# Antibody Fv variants against a bacterial YlxR domain-containing protein

Our target is a bacterial YlxR domain-containing protein: MAKLDHAQTAKKRRPRTCVGCGEESPKRELLRVVRGTDGAVRYDSTGKANGRGAYVCARRQCVEAAKKKKSFSRALKAEVPDDLFDALLERCCEDG

We start from this Fv, numbered sequentially along each chain: VH: EVTLKESGPALVKPTQTLTLTCTFSGFPLTSPTMAIGWIRQPPGKALEWLANIFVDDEKFYNPSLKNRLTISKDTSKNQVVLTMTNMDPVDTATYYCARLLSLVFDVWGQGTMVTVSS VL: DIQMTQSPSSLSASVGDRVTITCLASEDISNYLAWYQQKPGKAPKLLIYAASNLQSGVPSRFSGSGSGTDYTLTISSLQPEDFATYYCQQTYNRYRTFGGGTKVEIK

Every structure and binding effect here is computed rather than measured, and could be mistaken.

## 1. Light-chain p.Arg94Lys

The light-chain p.Arg94Lys variant loses predicted affinity. In our incumbent, the starting design, Arg94 forms a salt bridge with target Glu29, hydrogen-bonds to the backbone of target Arg91 and Cys92, and rests against Cys93. Lysine keeps the charge but yields no reliable pose, suggesting that charge alone is insufficient here.

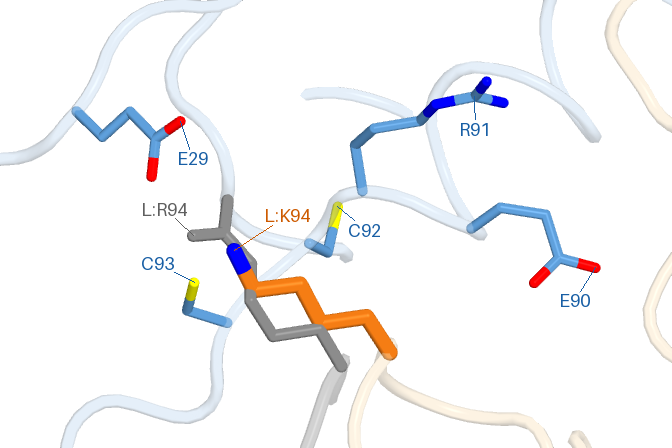
Light-chain p.Arg94Lys near target Glu29, Arg91 and Cys92, with the old side chain gray, the new one orange and target residues blue. Here and below, any dashes link polar atoms that lie close in one sampled model; only those that persist from model to model count as bonds in the text.

## 2. Light-chain p.Asn93Phe and p.Arg94Lys

Against the incumbent, light-chain p.Asn93Phe with p.Arg94Lys roughly ties on predicted affinity. Asn93 only grazes the target, whereas phenylalanine lies against its Cys92, Cys93 and Glu94, and Lys94 now pairs with target Glu29. The added packing plausibly offsets the lysine's cost. We keep the incumbent.

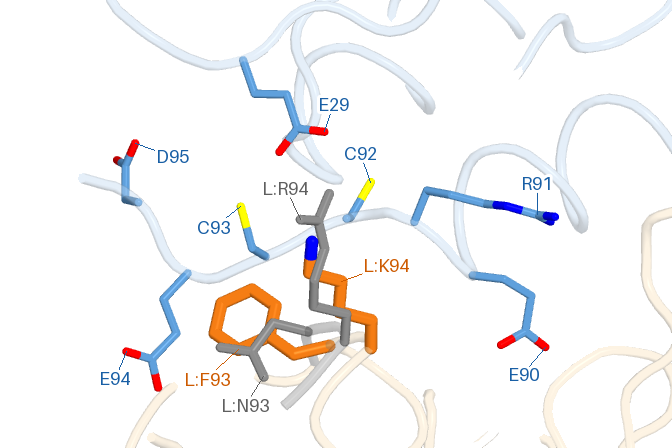
Light-chain p.Asn93Phe and p.Arg94Lys near target Glu29 and Cys92 through Glu94.

## 3. Light-chain p.Asn93Ser

Light-chain p.Asn93Ser leaves the Fv a far stronger binder in prediction. Serine nestles against target Cys93 and Glu94 and hydrogen-bonds to the latter. Light-chain Ile2 also gains packing against target Glu94, and light-chain Arg94 against target Arg91. Perhaps the smaller side chain lets the loop settle closer. This becomes our incumbent.

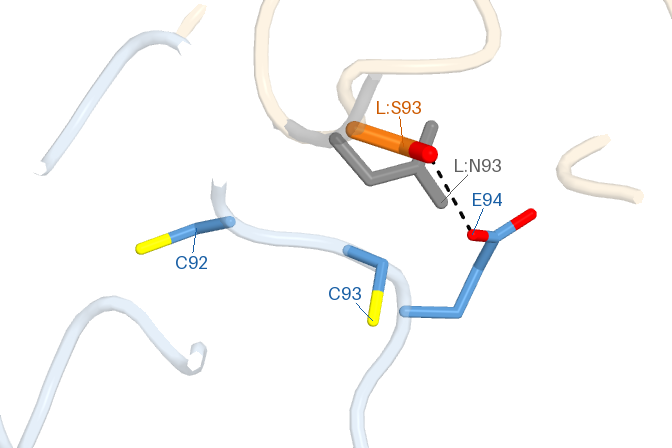
Light-chain p.Asn93Ser near target Cys92, Cys93 and Glu94.

## 4. Heavy-chain p.Phe54Glu, light-chain p.Ser93Val

The variant combining heavy-chain p.Phe54Glu and light-chain p.Ser93Val loses a great deal of predicted affinity. Its pose is uncertain, so we reason from the incumbent. Phe54 leans on target Glu90 and Arg91, where glutamate could meet repulsion from Glu90, while valine lacks serine's hydrogen-bonding hydroxyl. Either edit could be responsible.

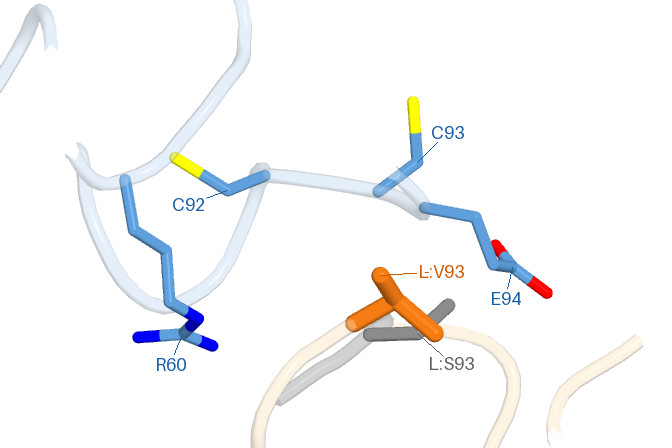
Light-chain p.Ser93Val, laid onto the incumbent's pose, near target Cys93 and Glu94.

## 5. Heavy-chain p.Leu100Ile, light-chain p.Tyr32Gln

Against the incumbent, heavy-chain p.Leu100Ile with light-chain p.Tyr32Gln wins on computed affinity. Position 100 only brushes target Glu90, before and after. Gln32 still touches target Arg60 but gives up tyrosine's hydrogen bond to target Glu64.

Elsewhere, light-chain Glu27 gains a hydrogen bond to the target's Asp95 backbone, while light-chain Thr91 and Tyr92 lose backbone bonds to Arg60. These contacts don't readily explain the gain. We carry both edits forward.

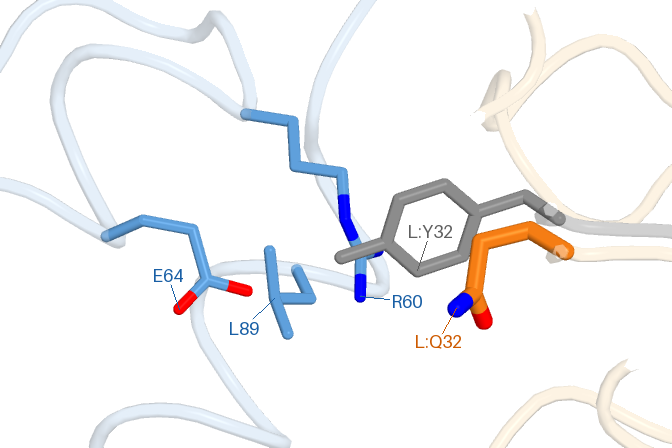
Light-chain p.Tyr32Gln near target Arg60, Glu64 and Leu89.

## 6. Heavy-chain p.Phe54Lys, light-chain p.Tyr92Asn

Heavy-chain p.Phe54Lys and light-chain p.Tyr92Asn leave a much weaker predicted binder, with no dependable pose. We give up two rings at once: Phe54 against target Glu90 and Arg91, and Tyr92 against target Arg60 and Asp95. Lost packing is a plausible cause, though we can't divide the blame.

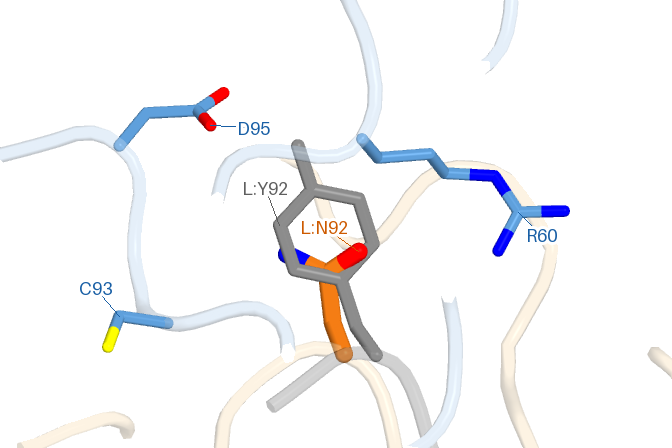
Light-chain p.Tyr92Asn, laid onto the incumbent's pose, near target Arg60 and Asp95.

## 7. Heavy-chain p.Val55Ala and p.Leu103Phe

The variant with heavy-chain p.Val55Ala and p.Leu103Phe gains modelled affinity. Neither residue at 55 makes lasting contact with the target. Phe103 keeps leucine's packing against target Leu89 and Glu90 and its backbone hydrogen bond to Glu90, and also reaches target Asp86. Covering more of that helix may be what helps, although neither edit is tested alone. Both join the incumbent.

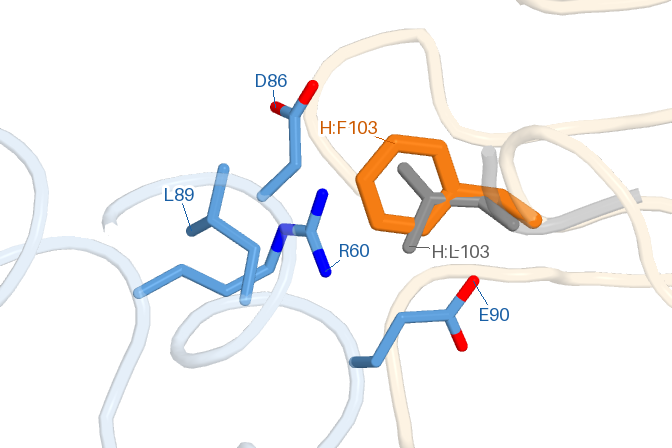
Heavy-chain p.Leu103Phe near target Asp86, Leu89 and Glu90.

## 8. Light-chain p.Thr91Gln and p.Tyr92Ile

Against the incumbent, light-chain p.Thr91Gln with p.Tyr92Ile loses on predicted affinity. Thr91 skims target Arg60, and glutamine finds no steady partner. In this incumbent, Tyr92 again bonds to Arg60 through its backbone, and also touches and hydrogen-bonds to target Asp95. Isoleucine keeps only packing against Arg60, and light-chain Glu27 loses its Asp95 bond too. Letting go of that loop may explain the decline.

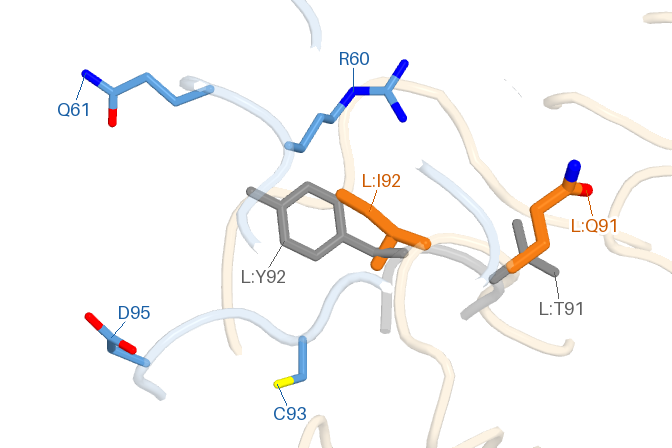
Light-chain p.Thr91Gln and p.Tyr92Ile near target Arg60 and Asp95.

## 9. Heavy-chain p.Ile100Asp and p.Phe103Arg

Heavy-chain p.Ile100Asp and p.Phe103Arg are expected to leave the Fv a weaker binder. Think about the charges. Asp100 puts an acid beside target Glu90, and Arg103 puts a base beside target Arg60. The arginine holds on to target Leu89 and Glu90 but loses Asp86. Repulsion at either position could contribute.

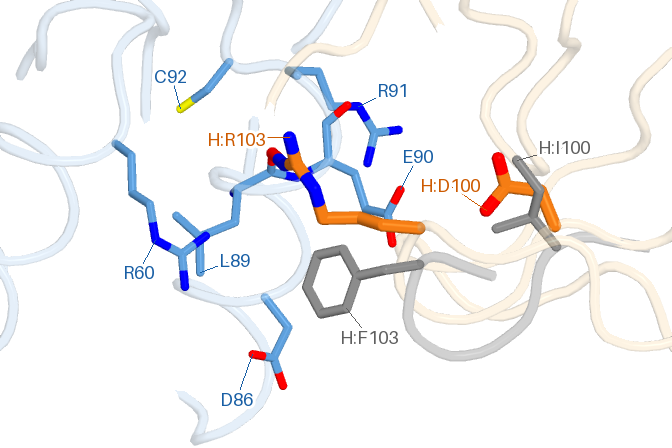
Heavy-chain p.Ile100Asp and p.Phe103Arg near target Arg60, Asp86 and Glu90.

## 10. Heavy-chain p.Thr33His and p.Asp56Trp

The variant with heavy-chain p.Thr33His and p.Asp56Trp loses predicted affinity sharply and can't be placed with confidence. Thr33 sits against target Asp86 and Ala87, where histidine may be too bulky. Asp56 forms a salt bridge with target Arg91, which tryptophan cannot supply.

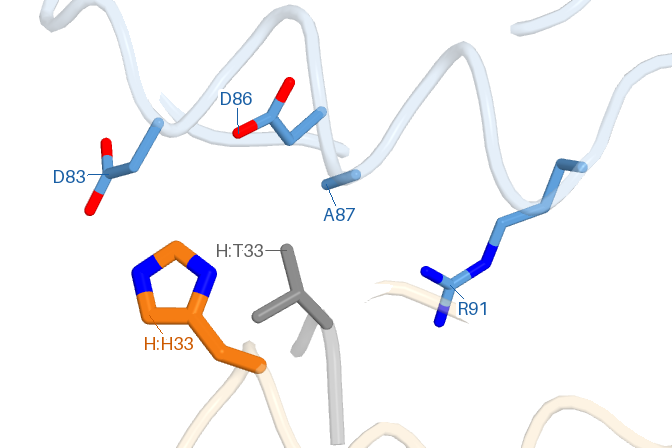
Heavy-chain p.Thr33His, laid onto the incumbent's pose, near target Asp86 and Ala87.

## 11. Light-chain p.Ser93Arg and p.Arg96Gln

Against the incumbent, light-chain p.Ser93Arg with p.Arg96Gln loses heavily on computed affinity. We might expect arginine to suit target Glu94, but it replaces a serine already bonded there. Meanwhile, neutral glutamine cannot reproduce Arg96's salt bridge to target Glu90. Without a trustworthy pose, both explanations remain inferences.

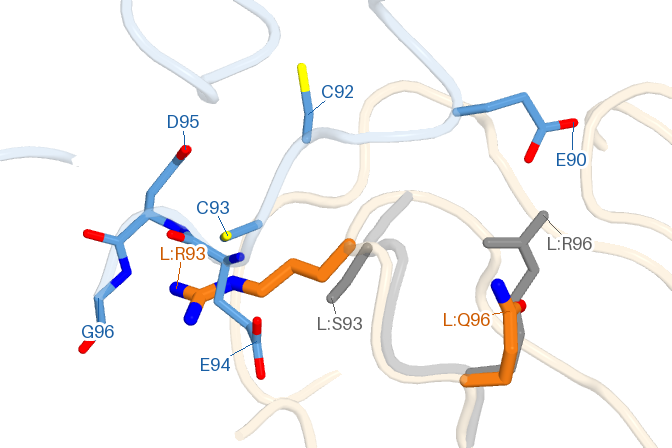
Light-chain p.Ser93Arg and p.Arg96Gln, laid onto the incumbent's pose, near target Glu90 and Glu94.

## 12. Light-chain p.Gln32Tyr and p.Ser93Asn

Light-chain p.Gln32Tyr and p.Ser93Asn, which restore two starting residues, leave a weaker predicted binder. Tyrosine, like glutamine, rests against target Arg60. Asparagine, however, loses serine's hold on target Glu94, and light-chain Glu27 loses its bond to target Asp95. That fits serine's benefit in variant 3, though position 32 may contribute.

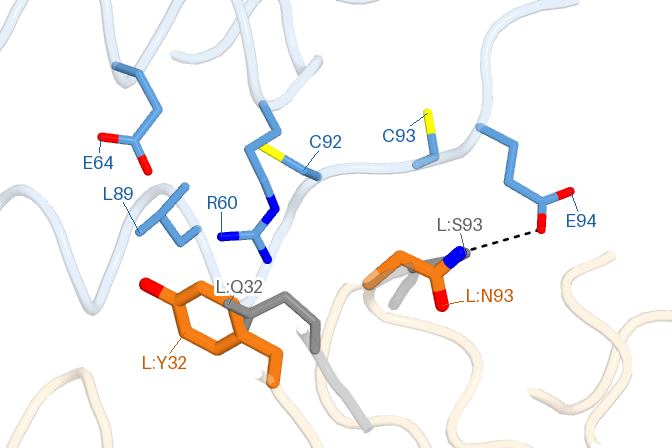
Light-chain p.Gln32Tyr and p.Ser93Asn near target Arg60, Glu64 and Glu94.

## 13. Light-chain p.Tyr92Arg and p.Arg96Lys

The variant with light-chain p.Tyr92Arg and p.Arg96Lys loses modelled affinity. Arg92 keeps the packing and backbone bond with target Arg60, but brings like charges together and abandons target Asp95. Lys96, though still positive, loses the salt bridge to target Glu90, perhaps for want of arginine's reach.

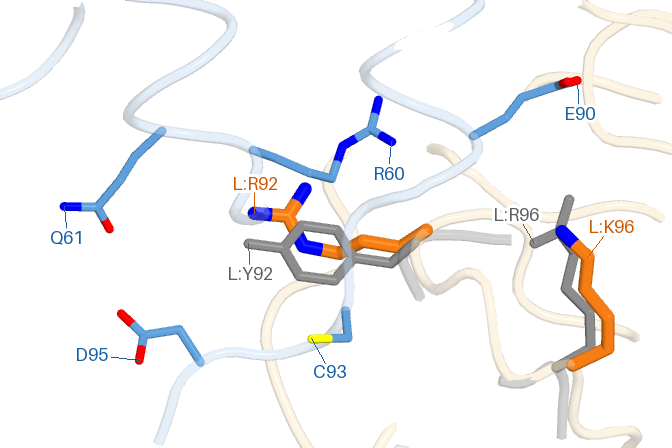
Light-chain p.Tyr92Arg and p.Arg96Lys near target Arg60, Glu90 and Asp95.

## 14. Heavy-chain p.Glu58Leu, light-chain p.Tyr92Met

Against the incumbent, heavy-chain p.Glu58Leu with light-chain p.Tyr92Met loses on predicted affinity by a wide margin, and no convincing pose emerges. Glu58 hydrogen-bonds to target Tyr43 and pairs with target Arg91, and leucine's side chain can do neither. Methionine lacks the ring and hydroxyl that tyrosine offers target Asp95. Both losses may matter.

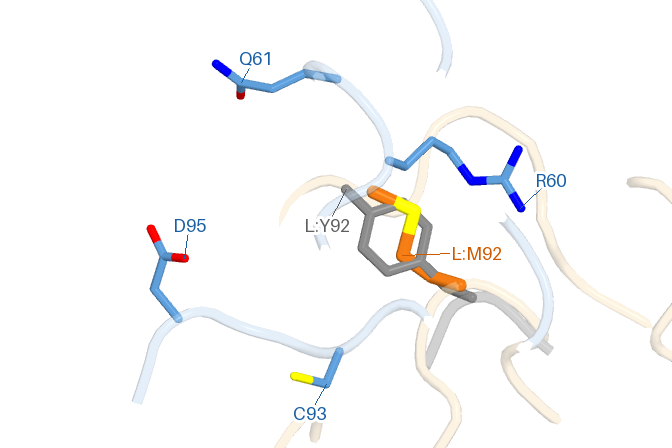
Light-chain p.Tyr92Met near target Arg60 and Asp95.

## 15. Heavy-chain p.Phe54Asp and p.Phe103Lys

Heavy-chain p.Phe54Asp and p.Phe103Lys leave a far weaker predicted binder whose placement is unresolved. Both rings lie against target Glu90, so we probably lose packing on that helix. Asp54 could also repel Glu90, and Lys103 could repel target Arg60.

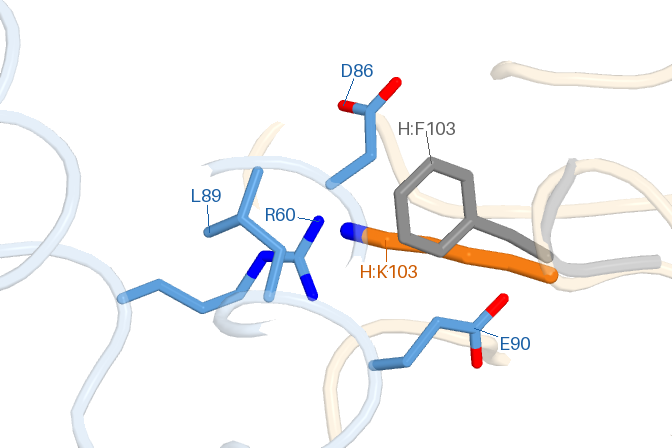
Heavy-chain p.Phe103Lys, laid onto the incumbent's pose, near target Arg60, Leu89 and Glu90.

## What this target wants

Our best design is variant 7, with predicted affinity far above the start. It carries heavy-chain p.Val55Ala, p.Leu100Ile and p.Leu103Phe, and light-chain p.Tyr32Gln and p.Asn93Ser.

Here is its sequence: VH: EVTLKESGPALVKPTQTLTLTCTFSGFPLTSPTMAIGWIRQPPGKALEWLANIFADDEKFYNPSLKNRLTISKDTSKNQVVLTMTNMDPVDTATYYCARILSFVFDVWGQGTMVTVSS VL: DIQMTQSPSSLSASVGDRVTITCLASEDISNQLAWYQQKPGKAPKLLIYAASNLQSGVPSRFSGSGSGTDYTLTISSLQPEDFATYYCQQTYSRYRTFGGGTKVEIK

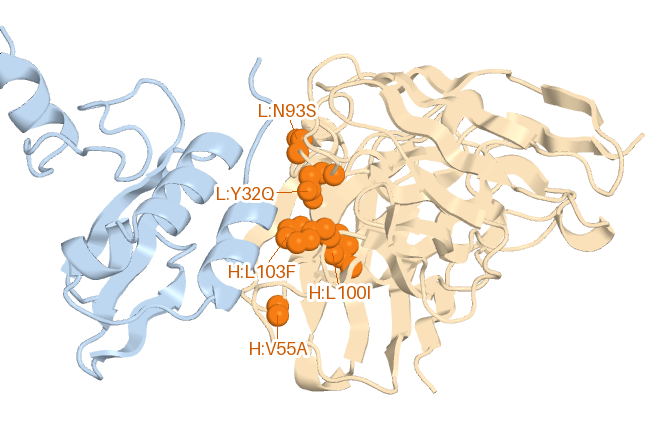
The whole final complex, with the target pale blue, the binder pale orange and side chains that differ from the start as orange spheres.

On the heavy chain, the predictions favor aromatic rings at 54 and 103 against the target's Glu90 helix, acids at 56 and 58 facing target Arg91, and a compact threonine at 33.

On the light chain, they favor arginines at 94 and 96 for target Glu29 and Glu90, tyrosine at 92 spanning target Arg60 and Asp95, and a small, hydrogen-bonding serine at 93 beside target Glu94. Only the preferences at light-chain 93 and 94 rest on single edits; we infer the rest from pairs.

Finally, the predictions argue against trading those rings for charged side chains, removing the salt bridges, assuming lysine can stand in for arginine, or placing like charges beside target Arg60 and Glu90.